Engineer: The target is a Streptomyces SUKH-3 domain-containing protein: MLVPPPGPFDAAVRFITTYGLLNLTHPSDPESKLITNPTGGYEGDFGEIADLSRELGKRLFRIGYDLPDAGIFVVAEDGEFYCIHHAGVHYLGSDEFEFFGNWVKGDMQSV

The starting design is an antibody Fv: VH: EVKLEESGGGLVQPGRSMKLSCVASGFTSSRYIANWVRQSPEKGLEWIAQIFNSSFNYETYYSDSVKGRFTISRDDSKSSVYLQMKNLRSEDMGIYYCTWYRRFGSNWGQGTSVTVSS VL: DVVMTQTPLSLPVSLGDQASISCRSSQSLIGIYGTTELHWYLQKPGQSPKLLIHRASYRASGVPDRFSGSGSGTDFTLKISRVEAEDLGVYFCSQSTKHPHTFGGGTKLELK

How does it sit?

Analyst: With each chain numbered sequentially, heavy CDR-H2 lies against target Y65, L67, P68, A70 and I72, while light CDR-L1 meets target D66, D69, H85, H86 and H90. Heavy R31 forms a salt bridge with target E48. All structures and outcomes here are computed, without experimental confirmation.

Engineer: Heavy F52, in CDR-H2, rests on target L67, P68 and A70. True or false: F52L changes binding very little.

Analyst: False; predicted binding deteriorates sharply. The candidate has no reliable pose. Leucine probably covers this nonpolar patch less fully, which the starting interface seems unable to afford.

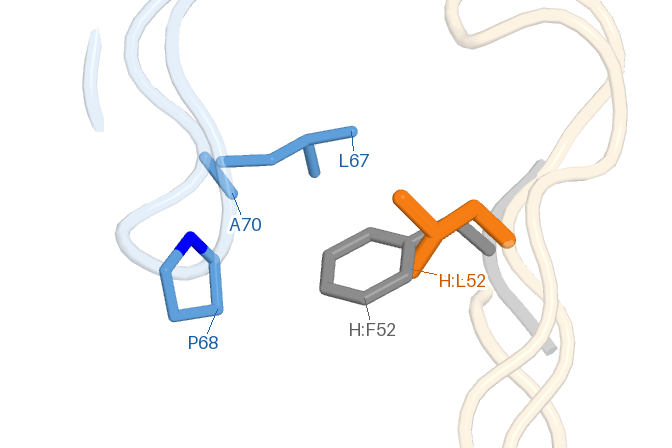
Heavy F52L is overlaid on the earlier pose, with the old side chain gray, the new one orange, and target L67, P68 and A70 blue. Only one of the repeated predictions is pictured each time, with dashes for its possible hydrogen bonds; the text follows the consensus of the predictions, so the two can differ.

Engineer: Light E37, in CDR-L1, hydrogen-bonds to target H86. Is E37Q enhancing, neutral or detrimental?

Analyst: Strongly detrimental in the prediction, with no dependable placement on the target. Glutamine is similar in size and can still hydrogen-bond, so the negative charge likely matters.

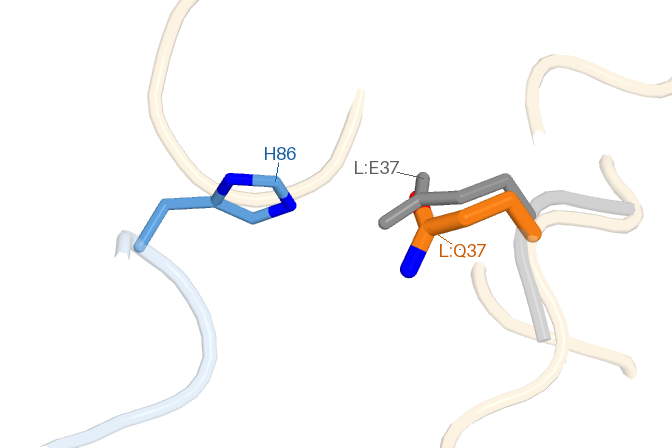
Light E37Q is overlaid on the earlier pose beside target H86.

Engineer: Heavy N57, in CDR-H2, only grazes target Y65. Could N57E give a tighter hold?

Analyst: Yes, a tighter hold is predicted, and this candidate becomes the incumbent, the design that subsequent replacements build on. Glutamate lies against target Y65 and hydrogen-bonds to both it and target N37, probably thanks to its longer reach.

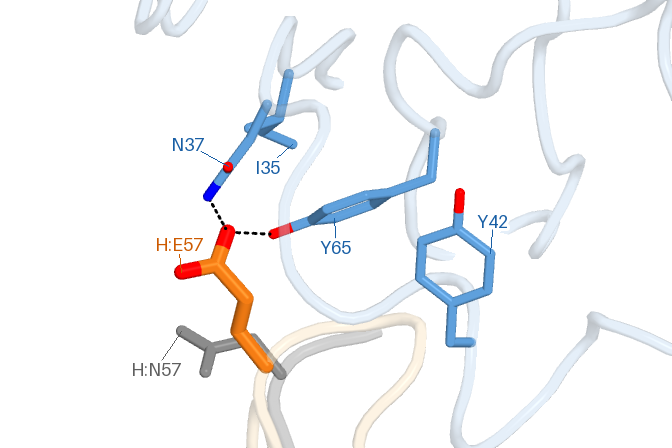
Heavy N57E is shown with target I35, N37, Y42 and Y65.

Engineer: Heavy F56, in CDR-H2, nestles among target Y65, L67, A70 and I72. How does F56Y alter recognition?

Analyst: Predicted recognition is essentially unchanged, so phenylalanine stays. Tyrosine keeps those contacts and adds a hydrogen bond to the backbone of target A70, which may merely repay the cost of taking its hydroxyl out of water.

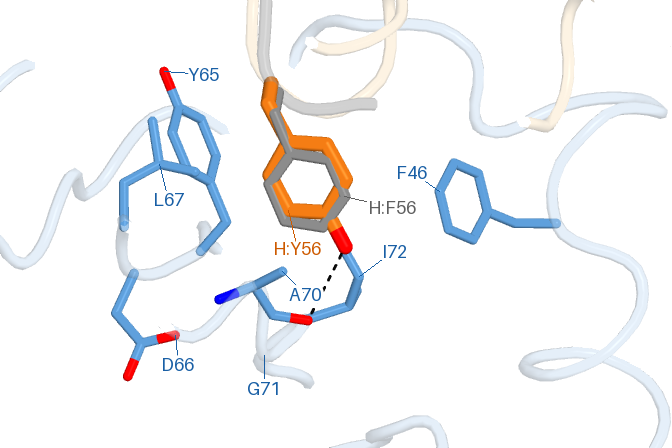
Heavy F56Y is shown among target Y65, L67, A70 and I72.

Engineer: Light Y33, in CDR-L1, contacts target D66, D69, G71, C83, H85, H90 and M108. It hydrogen-bonds to D66 and, through its backbone, to H90. Should I prioritize Y33F?

Analyst: No; expected binding falls steeply, and no trustworthy pose emerges. Only the hydroxyl is removed, suggesting that its bond to target D66 anchors the ring.

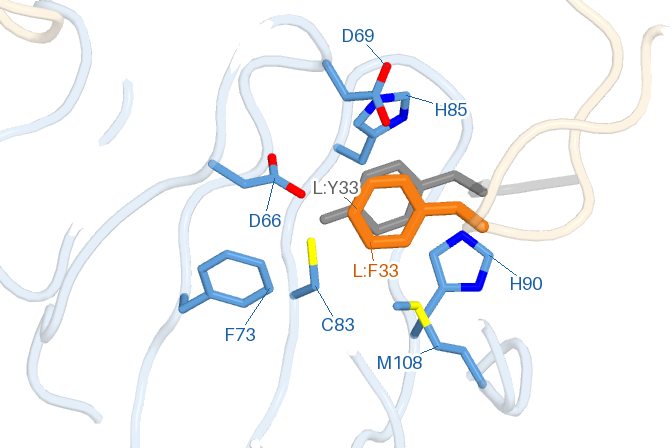
Light Y33F is shown with target D66, D69, C83, H85, H90 and M108.

Engineer: Back to heavy F56, on target Y65, L67, A70 and I72. True or false: F56L makes little difference.

Analyst: False; modelled binding deteriorates badly, leaving the pose uncertain. Since tyrosine is tolerated, this patch seems to need a broad aromatic ring beyond simple hydrophobicity.

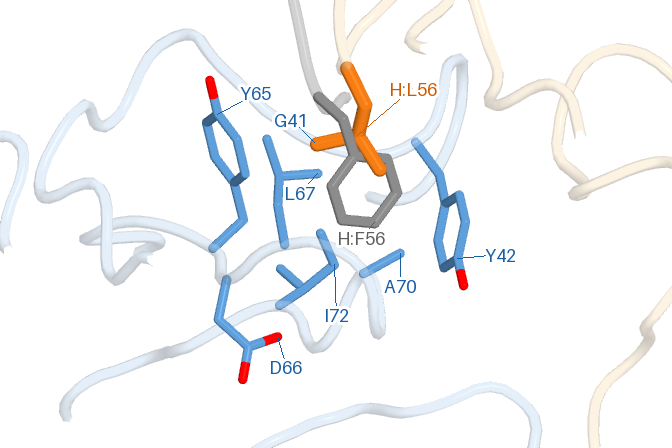
Heavy F56L is shown beside target Y65, L67, A70 and I72.

Engineer: In the incumbent, light I32 of CDR-L1 leans on target D69. How would you classify I32R?

Analyst: As enhancing predicted affinity, and it is carried forward. Arginine forms salt bridges with target D66 and D69, hydrogen-bonds to target S32 and the W103 backbone, and lies against target D69, W103 and M108. A long, positive side chain plausibly suits this acidic patch.

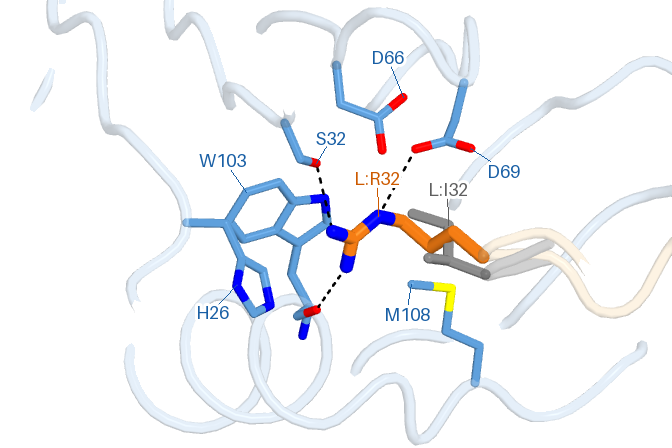
Light I32R is shown with target H26, S32, D66, D69, W103 and M108.

Engineer: Heavy I33 in CDR-H1 and heavy G105 in CDR-H3 lack steady contacts, while light T35 in CDR-L1 touches target A87. Could heavy I33F, heavy G105I and light T35D together tighten the hold?

Analyst: Yes, the computed hold is tighter, and all three join the incumbent. Heavy F33 reaches target A70, light D35 keeps target A87 and hydrogen-bonds to target H86, and heavy I105 makes no lasting contact. Light R32 loses its bond to target S32, its bridge to D66 and its contact with M108. The new packing and hydrogen bond may outweigh those losses, but no single replacement can take the credit.

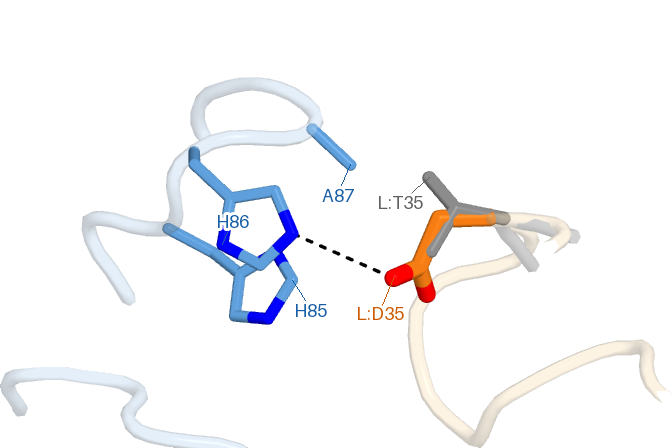
Light T35D is shown beside target H85, H86 and A87.

Engineer: Light I30, in CDR-L1, has no stable contact with the target. What does I30L do to recognition?

Analyst: Predicted recognition stays about the same, and the incumbent stands. Leucine makes no steady contact either, which probably explains it.

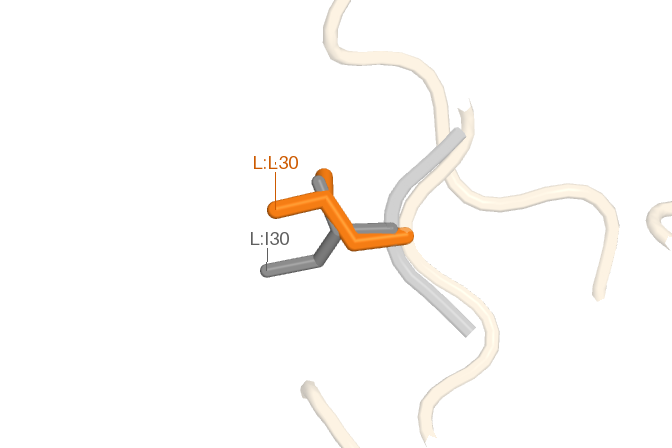
Light I30L is shown with no target residue near enough to draw.

Engineer: Heavy Y101, in CDR-H3, brushes target H86. Does Y101T deserve priority?

Analyst: Not particularly; expected binding hardly moves. Threonine has no persistent contact, so the ring's glancing touch seems to contribute little.

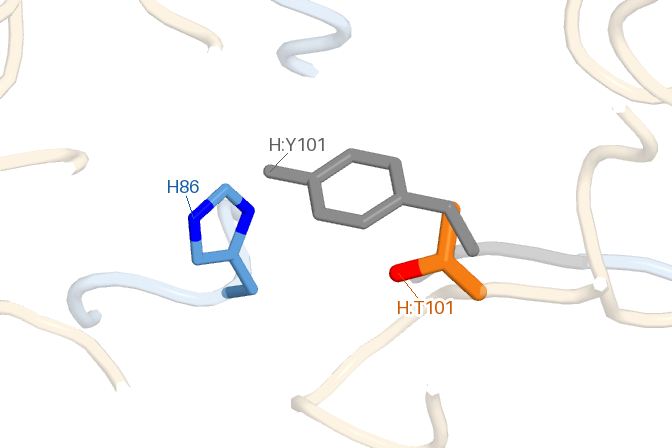
Heavy Y101T is shown near target H86.

Engineer: True or false: replacing heavy F56, still against target Y65, L67, A70 and I72, with arginine in F56R changes binding very little.

Analyst: False; predicted binding is far worse. Yet arginine retains those neighbours, forms a salt bridge with target D45 and hydrogen-bonds to the target A70 backbone. Heavy F52 and S55 gain contacts with target A70 and G41 respectively, while light D35 loses its bond to target H86. The contacts alone don't explain such a drop; burying a charge where an aromatic ring fits may be costly.

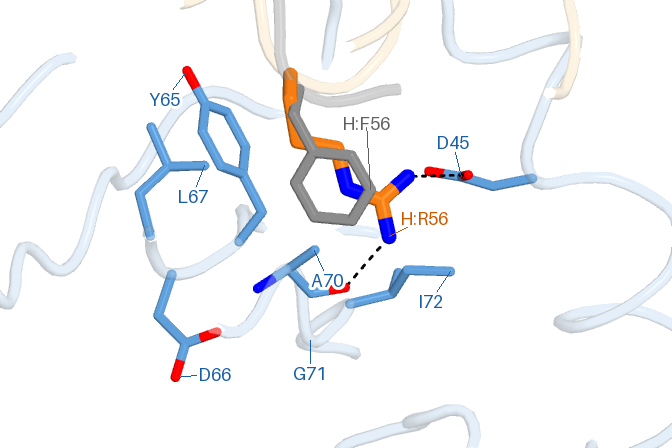
Heavy F56R is shown with target D45, Y65, L67, A70 and I72.

Engineer: Heavy R31, in CDR-H1, now rests on target Y42. Is R31V enhancing, neutral or detrimental?

Analyst: Neutral for computed affinity, so it is not kept. Valine touches target G44 instead, and heavy F52 loses contact with target P68. Arginine appears dispensable here.

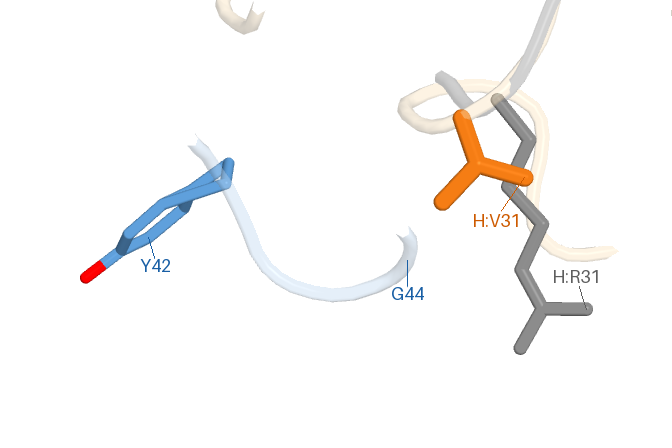
Heavy R31V is shown with target Y42 and G44.

Engineer: Neighbouring heavy S30 just skims target Y42. Could S30T strengthen the hold?

Analyst: No, the modelled hold stays similar. Threonine finds no steady partner, suggesting a peripheral position.

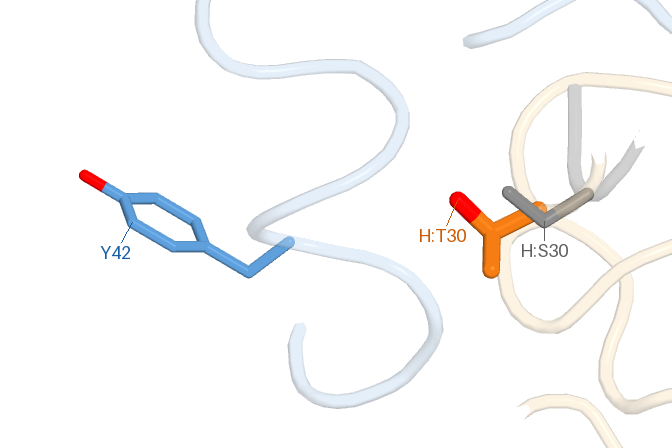
Heavy S30T is shown near target Y42.

Engineer: Heavy R31 touches target Y42, heavy Y101 grazes target H86, and light A56 in CDR-L2 has no regular contact. How do heavy R31L, heavy Y101T and light A56V together alter recognition?

Analyst: It is predicted to be much the same, and none is retained. Heavy L31 meets target G44, the other two lack steady contacts, and heavy S55 gains a hydrogen bond to the target G41 backbone. All three positions seem permissive, though opposing effects could cancel.

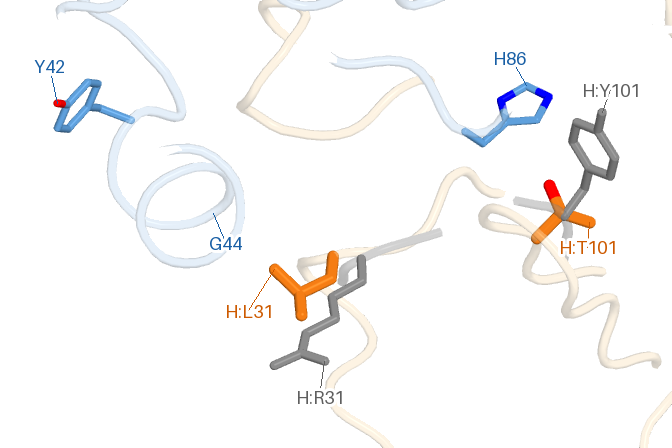
Heavy R31L and Y101T are shown with target Y42, G44 and H86.

Engineer: Heavy R103, in CDR-H3, forms a salt bridge with target E48. Should I prioritize R103V?

Analyst: There is no particular reason to; predicted binding is about level. Valine gives up the bridge and settles against target H86. Either the new contact compensates or the bridge is worth little, as is common for charge pairs exposed to water.

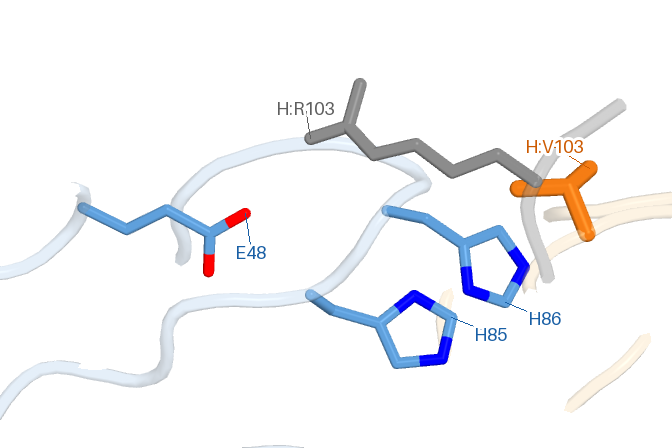
Heavy R103V is shown with target E48, H85 and H86.

Engineer: Heavy R31 contacts target Y42, heavy F52 covers target L67 and P68, and light D35 bonds to target H86 and touches A87. True or false: combining heavy R31F, heavy F52L and light D35S changes binding very little.

Analyst: True, by prediction, so the incumbent remains. Heavy F31 lies on target E43 and G44, heavy L52 only brushes target L67, and light S35 scarcely reaches target H86 and A87. Heavy S54 gains a backbone-to-backbone hydrogen bond with target G41, while light H99 loses target P68. Heavy F52L alone is very damaging in the starting design, so the replacements already kept, or its two companions here, may cushion it.

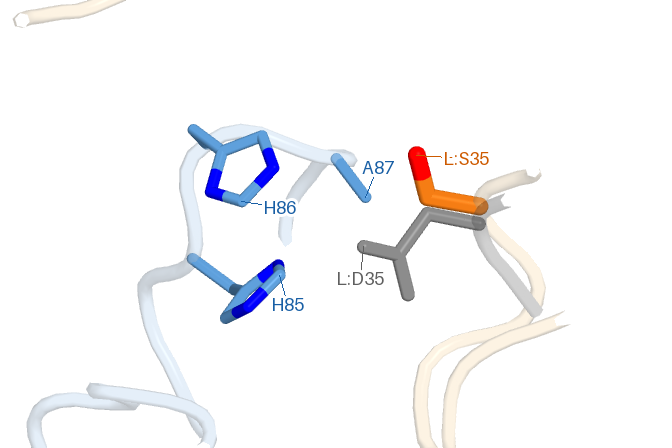
Light D35S is shown beside target H85, H86 and A87.

Engineer: Heavy F56 sits on target Y65, L67, A70 and I72, light Y33 bonds to target D66 within its broad pocket, and light H99 in CDR-L3 touches target P68. How would you classify heavy F56V with light Y33N and light H99Y?

Analyst: As severely detrimental to predicted affinity. Heavy V56 loses target I72, light N33 keeps only target M108, and light Y99 still touches target P68. Heavy F33, F52 and S55 gain contacts, but heavy R103 loses its bridge and light R32 no longer rests against target D69 and W103. Removing the rings at heavy 56 and light 33 is the likely cause, although this candidate cannot separate the effects.

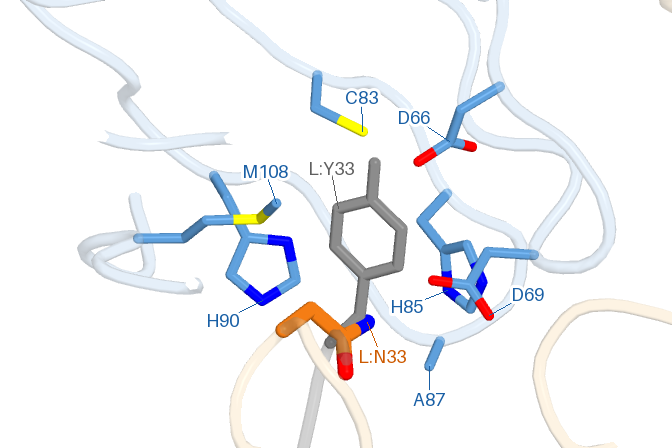
Light Y33N is shown with target D66, D69, C83, H85, H90 and M108.

Engineer: Which design is best overall?

Analyst: The incumbent carrying heavy I33F, N57E and G105I with light I32R and T35D, which is predicted to bind far better than the start: VH: EVKLEESGGGLVQPGRSMKLSCVASGFTSSRYFANWVRQSPEKGLEWIAQIFNSSFEYETYYSDSVKGRFTISRDDSKSSVYLQMKNLRSEDMGIYYCTWYRRFISNWGQGTSVTVSS VL: DVVMTQTPLSLPVSLGDQASISCRSSQSLIGRYGDTELHWYLQKPGQSPKLLIHRASYRASGVPDRFSGSGSGTDFTLKISRVEAEDLGVYFCSQSTKHPHTFGGGTKLELK

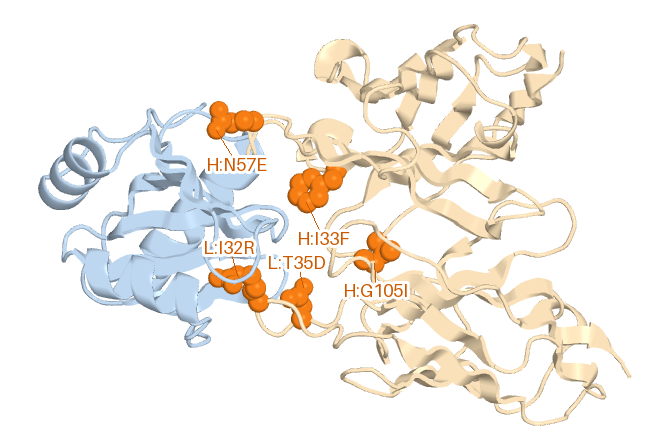
The final complex shows the target in pale blue and the binder in pale orange, with side chains that differ from the start as orange spheres.

Engineer: So what does this target want from a binder?

Analyst: The predictions favor an aromatic ring at heavy 56 against target Y65, L67, A70 and I72, tyrosine at light 33 with its hydroxyl on target D66, and glutamate at light 37 facing target H86. They also reward glutamate at heavy 57, reaching target N37 and Y65, and arginine at light 32 beside target D69. Heavy F33, heavy I105 and light D35 are favored as a group, and phenylalanine is the safer choice at heavy 52, where tolerance of leucine depends on context.

Heavy 30, 31, 101 and 103 and light 30 accept the replacements tried without clear benefit. The predictions argue against removing the hydroxyl of light Y33, neutralizing light E37, or putting an aliphatic residue or arginine at heavy 56, even when the replacement appears to add contacts.